User: The target is a beta-lactamase-inhibitor-like, PepSY-like protein from Leeuwenhoekiella, possibly just one domain of it. The binder is a 67-residue minibinder.

Target sequence: MKTIALILMTAVLSLSSQAQEIPKNVQTNFEVHYPDAQEVQWEVTSKAYQVSFVEDQAQHTHWYSADGYLLKTQKSADASVLPEPVQQKIASTYEAYRIAQVTQQVAEGYVTYQLALAHAEAPALAVQVSHDGRILEKLPLETALSSRQSF

Starting design: QSISRLYNLLAVLFQQLYEEIDKVRKKGGKASKDDIQKIMDIISIIIEVLRVLIRRAEEEEEEEEED

The two are predicted to dock like this:
Amino acid sequence: MKTIALILMTAVLSLSSQAQEIPKNVQTNFEVHYPDAQEVQWEVTSKAYQVSFVEDQAQHTHWYSADGYLLKTQKSADASVLPEPVQQKIASTYEAYRIAQVTQQVAEGYVTYQLALAHAEAPALAVQVSHDGRILEKLPLETALSSRQSF
Amino acid sequence: QSISRLYNLLAVLFQQLYEEIDKVRKKGGKASKDDIQKIMDIISIIIEVLRVLIRRAEEEEEEEEED
């Protein structure tokens, strides 16, 4: 009897601890602006309420403050959306690399692009670049995927 | 950072992969070297995402054994 009670108590606590509380105003703000979003998943982090979703065949992630303000967005995008300065900078700087994946990020009023670059022999790269072609960060892709950034 | 973002990226990559393969199918299966290279690039990124996911699963198992 004690073993069964412990198992049930552990299961209940696990379910309760997995239930994240998202402020109503944050949920309402999201639902008003994205009523057709699919595969919606929320996560609570130390600094923000993060939501991942699909809309128009694109993967999105939004970060909201507790007050409901939209802090940052990310959206998967086709490589054709890259501004010409970005395309030129990547081609000249990362010769023999190819752009395999693009994420458009908007934060603090600035648009940046996060790129996954593939190579036949060298390790793949994660590159963050501003809309005007300035390289902001370059990391091995595996490092970026393991870090606190979107890759 | 979050495990859900890795799964979301993986989903995006699989969608991209499907679209590239579909383009080749619509050309009657006549893939150019560029077509194959694009497919290989997407696959290589998928593999790197999966390696990160496997590593996180291994870390979770080790933490359970230490506790």

Where does it sit?

Advisor: Its two helices lie against the target's strands, around Gln59, Arg98, Ala100 and Gln101, and against a helical stretch bearing Leu141, Glu142 and Leu145. All structures and outcomes here are computed predictions, not measurements.

User: Does the substitution V49E improve predicted binding, or is it a liability?

Advisor: It's a large predicted liability. Val49, on the binder's second helix, grazes target Leu145, while the Glu49 variant has no reliable modelled placement. A charge beside that greasy side chain is probably costly. The starting sequence remains the working design.

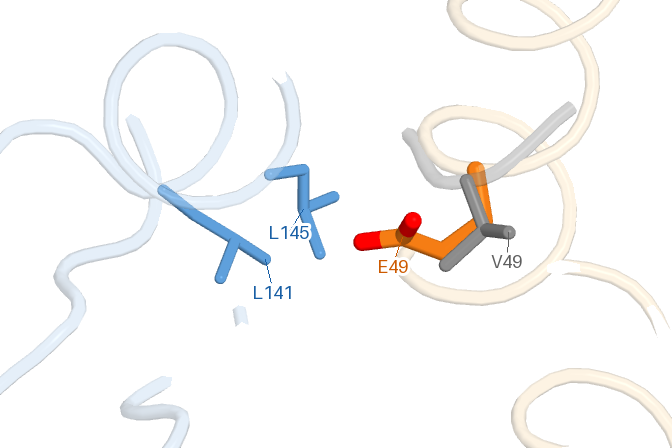
V49E overlaid on the earlier pose near target Leu141 and Leu145, with the old side chain gray, the new one orange and target residues blue. Here and below, any dashes link polar atoms that lie close in one sampled model; the discussion ignores those that don't recur across predictions.

User: Do E48L and R56K bring about stronger binding than the working design's?

Advisor: No, predicted binding weakens sharply, and both are dropped. On the second helix, Glu48 rests against target Leu141, and Arg56 brushes target Leu145 and Ser146. The variant cannot be placed with confidence, so its contacts offer no explanation, and neither substitution can be blamed alone.

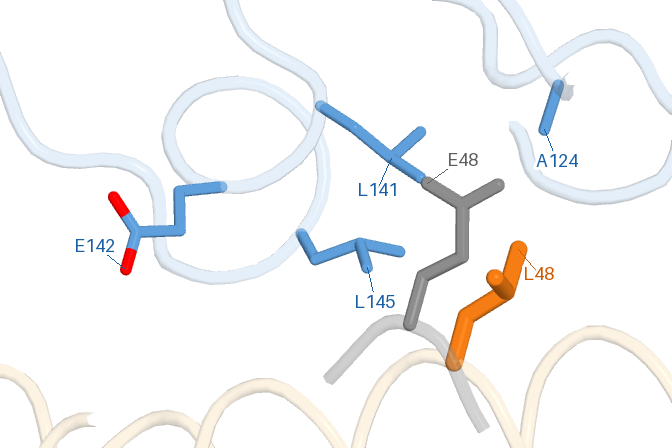
E48L with target Ala124, Leu141, Glu142 and Leu145.

User: Does the variant with N8R and V52Q represent an improvement?

Advisor: No, a large predicted regression, so it is discarded. Binder Asn8, on the first helix, meets target Gln59, and binder Val52, on the second, covers target Leu145. No dependable pose emerges afterward. Polar glutamine may suit Leu145 poorly, but the long, charged Arg8 could also be responsible.

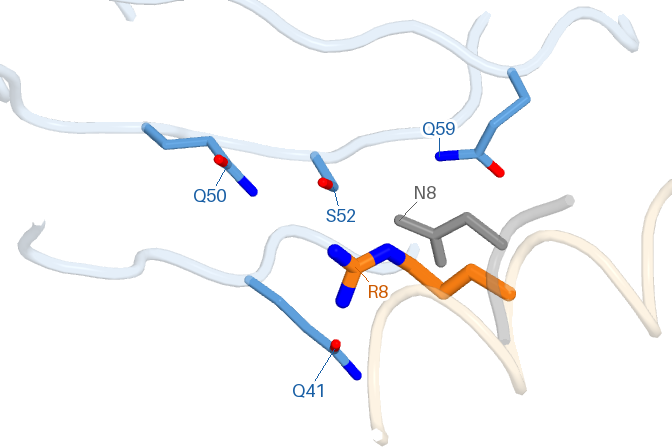
N8R overlaid on the earlier pose, with target Gln41, Gln50, Ser52 and Gln59.

User: Is L9F harmful or helpful?

Advisor: Helpful, the predictions say. Leu9, on the first helix, touches target Gln101. Phe9 keeps that contact and also reaches target Leu145 and Phe151, while the pose shifts and binder Val49 settles against Leu145. The larger ring plausibly fills hydrophobic space that leucine leaves open. L9F joins the working design.

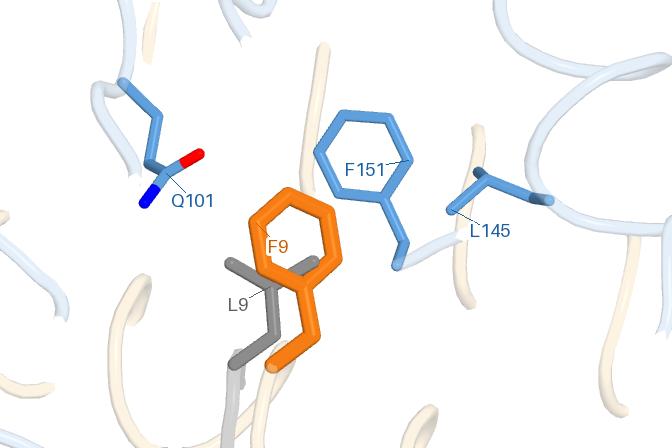
L9F with target Gln101, Leu145 and Phe151.

User: Does E19R improve predicted binding, or is it a liability?

Advisor: Neither; it's predicted to be neutral and is not kept. This first-helix position only skims target Gln57 with either side chain, which probably explains why reversing its charge matters so little.

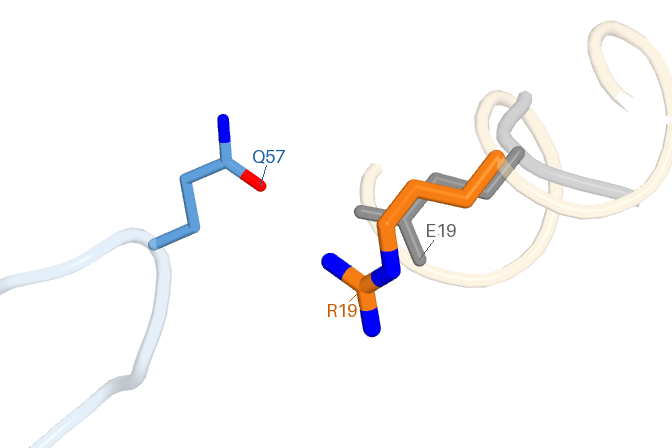
E19R beside target Gln57.

User: Do S4R and Q15R together bring about stronger binding?

Advisor: Yes, stronger binding is predicted, and both enter the working design. On the first helix, Ser4 hardly reaches target Glu43, whereas Arg4 forms a salt bridge with it and a hydrogen bond to target Gln41. Binder Gln15 has no steady partner, but Arg15 lies against target Gln57 and hydrogen-bonds to target Gln59. Arginine's reach seems to suit this polar surface, though the round cannot divide the credit.

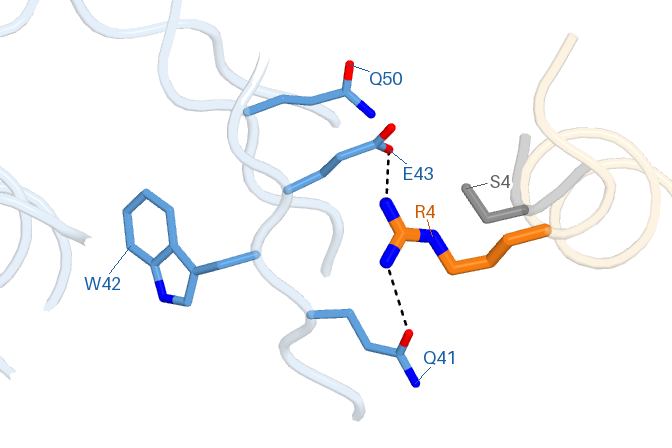
S4R with target Gln41, Trp42, Glu43 and Gln50.

User: Does the variant with N8Y and E48F represent an improvement?

Advisor: No, a steep predicted regression, and neither is kept. Binder position 8 trades contact with target Gln59 for a hydrogen bond to target Gln41, while binder Arg4 loses its own bond to Gln41. Binder Glu48 touches target Ala124 and Leu141, near the like-charged Glu142; Phe48 touches Leu141 and Glu142. Binder Val12 also leaves target Ser76. Either ring might be too bulky.

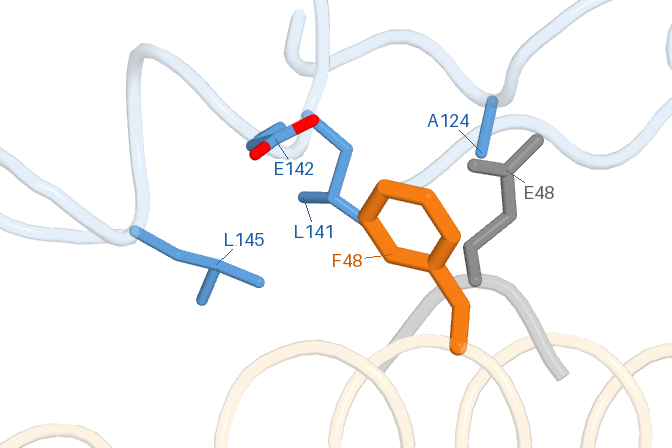
E48F with target Ala124, Leu141, Glu142 and Leu145.

User: Is I45W harmful or helpful?

Advisor: Very harmful, by prediction, so Ile45 stays. From the second helix, it nestles against target Ala100, Ala116 and Leu141. Trp45 adds target Leu117, Ala124, Leu125 and Ala126, with a hydrogen bond to the Leu117 backbone. Yet binder Arg4 loses its bond to target Gln41, and binder Val12 parts from target Ser76. The big ring may gain local contact at the expense of the overall fit.

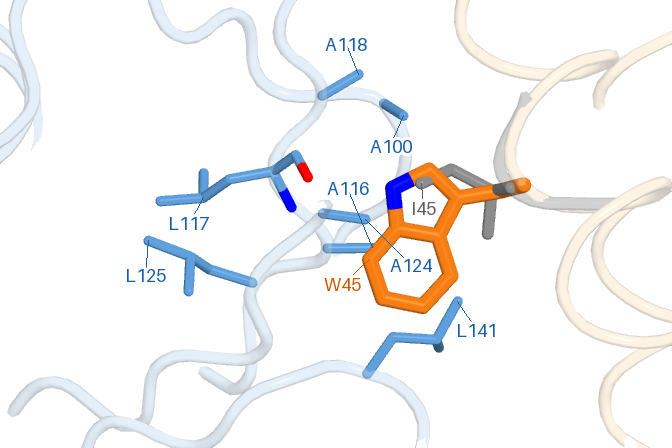
I45W with target Ala100, Ala116, Leu117, Ala124 and Leu141.

User: Does R4H improve predicted binding, or is it a liability?

Advisor: Neither; predicted binding is about level, and Arg4 stays. Binder His4 gives up the hydrogen bond to target Gln41 and the salt bridge to target Glu43 without finding a new partner. Those links apparently contribute little, hinting that Arg15 matters more in the earlier pair.

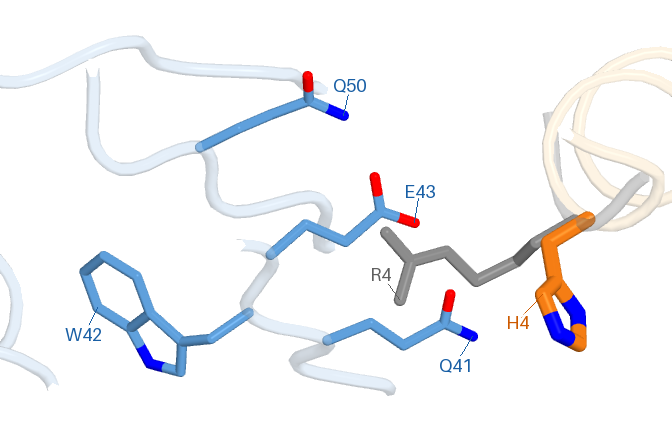
R4H with target Gln41, Trp42, Glu43 and Gln50.

User: Does N8L bring about stronger binding than the working design's?

Advisor: No; predicted binding roughly matches it, so Asn8 remains. Binder Leu8 leans on target Ser52 instead of Gln59. It looks like an even exchange, suggesting that this position does not need an amide.

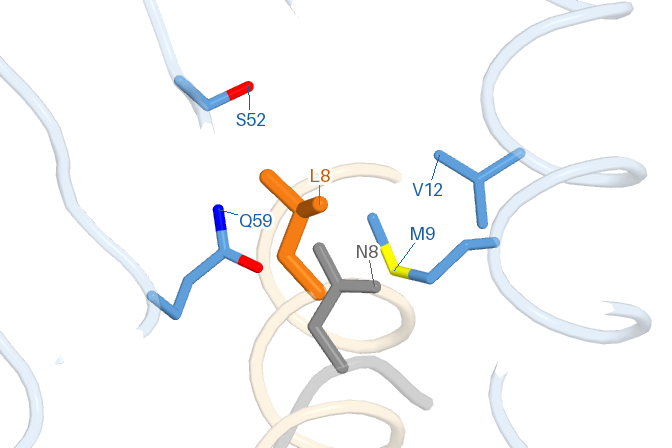
N8L with target Ser52 and Gln59.

User: Does the variant with E48D and R55K represent an improvement?

Advisor: No, a large predicted regression, and both are set aside. The shorter binder Asp48 scarcely reaches target Ala124 and Leu141. Lys55, on the second helix, preserves Arg55's salt bridge to target Glu142 but not its packing there. The pose shifts, again costing the binder its Arg4 bond to target Gln41 and Val12 contact with target Ser76. Both substitutions conserve charge, so side-chain shape probably matters here.

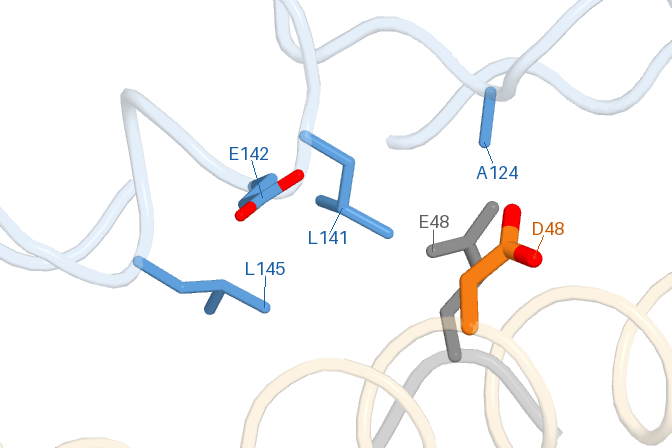
E48D with target Ala124, Leu141, Glu142 and Leu145.

User: Is R4K harmful or helpful?

Advisor: Neither, as modelled, and it is not adopted. Despite its positive charge, binder Lys4 holds neither target Gln41 nor Glu43, while binder Arg5 picks up target Gln149. As with histidine, Arg4's contacts seem dispensable.

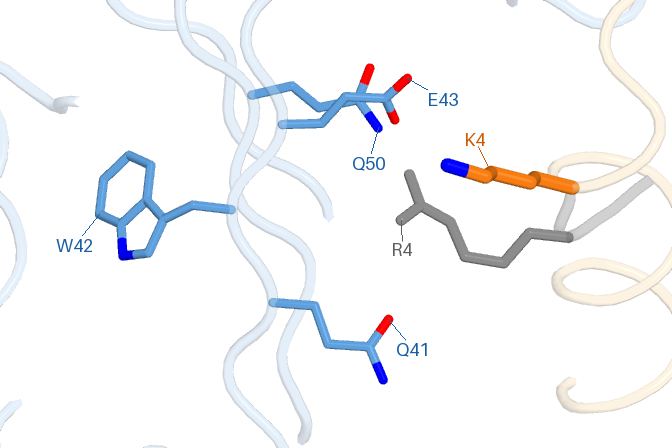
R4K with target Gln41, Trp42, Glu43 and Gln50.

User: Do V12T and E48V improve predicted binding, or are they a liability?

Advisor: They improve predicted binding, and both join the working design. On the first helix, Val12 rests on target Gln59 and Ser76, whereas Thr12 only grazes those and Gln101. Binder Val48 contacts target Leu141 and Glu142, removing Glu48's like-charge pairing with the latter. Binder Arg51 gains contact with Glu142, while binder Val49 loses target Leu145.

Relieving repulsion may help, but leucine and phenylalanine also remove that charge and appear in much poorer variants. Valine's compactness could matter, or the accompanying substitutions could; position 48 never changes alone.

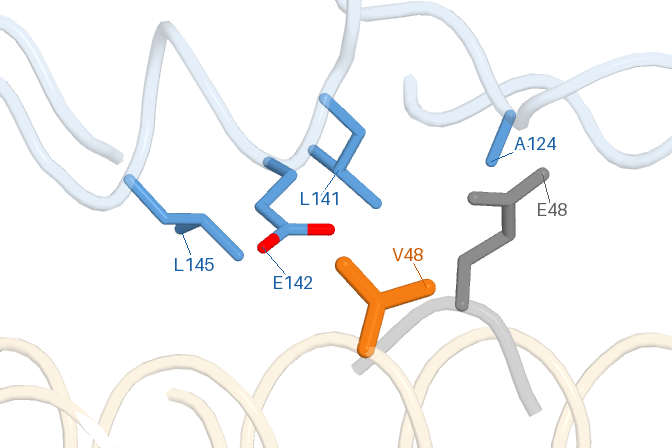
E48V with target Ala124, Leu141, Glu142 and Leu145.

User: Do E19R and S44I together bring about stronger binding?

Advisor: No; predicted binding is about the same, and neither is kept. Binder position 19 still only skims target Gln57. On the second helix, Ile44 turns Ser44's faint touch on target Ala118 into proper packing. Binder Ile45 also reaches Ala118, and binder Arg15 meets target Val54. These additions apparently lie where extra contact buys little.

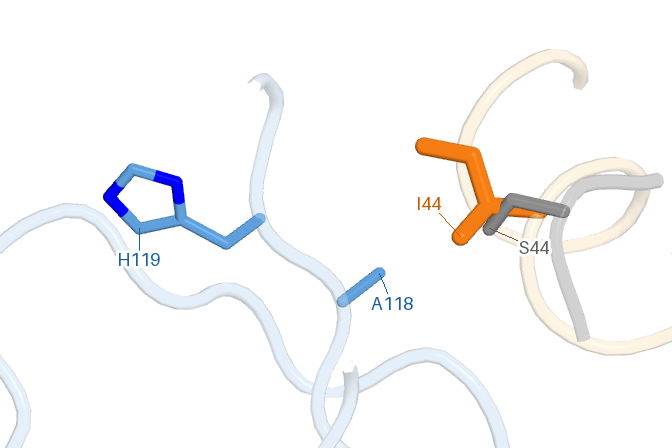
S44I with target Ala118 and His119.

User: Does the variant with N8L and D67Q represent an improvement?

Advisor: No; predicted binding is neither better nor worse, and the working design stands. Binder Leu8 again swaps target Gln59 for Ser52, and the binder's terminal residue has no lasting target contact as aspartate or glutamine. Binder Arg15 gains a salt bridge to target Glu39 while binder Arg51 loses its packing against target Glu142, perhaps another even trade.

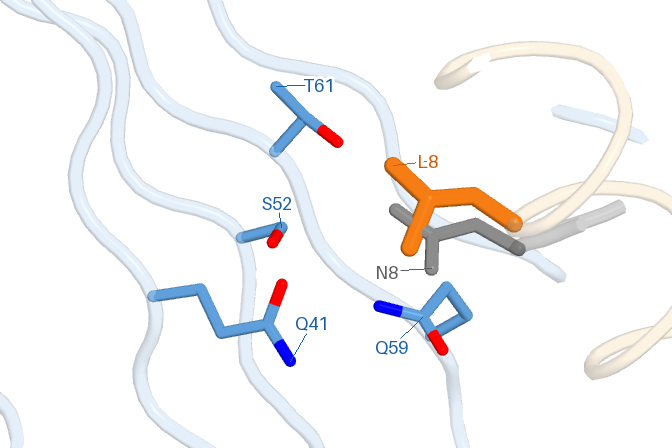
N8L with target Gln41, Ser52, Gln59 and Thr61.

User: Are F9N and E61Q harmful or helpful?

Advisor: Severely harmful in the prediction, and both are dropped. Binder Phe9 spans target Gln101, Leu145 and Phe151, whereas Glu61, late in the second helix, has no steady target partner. The variant yields no trustworthy pose. Replacing the ring with small, polar asparagine is the likelier cause, though this pair does not isolate it.

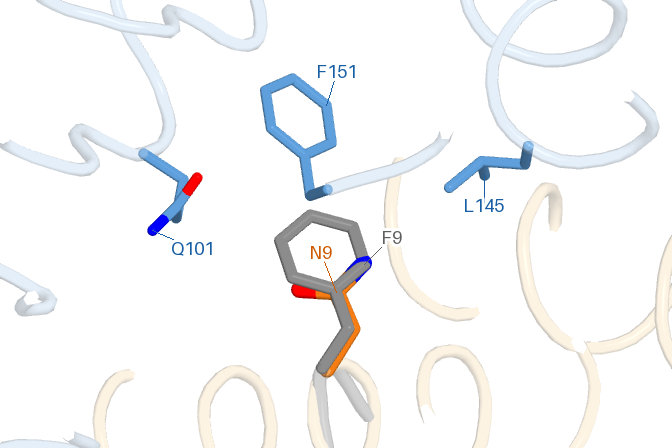
F9N overlaid on the earlier pose, with target Gln101, Leu145 and Phe151.

User: Which design is best overall?

Advisor: The one carrying S4R, L9F, V12T, Q15R and E48V. Its predicted binding is far better than the start's, and its interface is modelled with confidence.

Final design: QSIRRLYNFLATLFRQLYEEIDKVRKKGGKASKDDIQKIMDIISIIIVVLRVLIRRAEEEEEEEEED

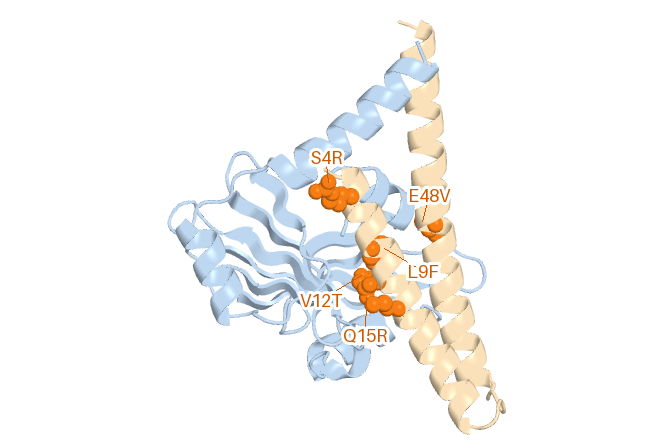
The whole final complex, with the target pale blue, the binder pale orange and side chains that differ from the start as orange spheres.

User: What does this target want from a binder?

Advisor: The predictions favor a well-fitted hydrophobic center: an aromatic ring at binder position 9 against target Gln101, Leu145 and Phe151, isoleucine at 45 over target Ala100, Ala116 and Leu141, and nonpolar Leu6 and Val52 by target Leu145. Binder Val48, beside target Leu141, is favored in combination with Thr12.

Around that center, the best model has polar partners. Binder Arg15 hydrogen-bonds to target Gln59, and binder Gln16 to the target's Ala100 backbone. Binder Asp41 pairs with target Arg98, and binder Arg51 and Arg55 with target Glu142. Binder positions 4, 19, 44 and 67 appear tolerant of the changes tried, and position 8 accepts leucine.

The predictions argue against glutamate at binder position 49 and tryptophan at 45. Less certainly, since these come in pairs, they disfavor polar residues at 9 or 52, arginine or tyrosine at 8, and leucine, phenylalanine or aspartate at 48. Overall, they favor side chains that fit the available space over those that simply touch more of the target.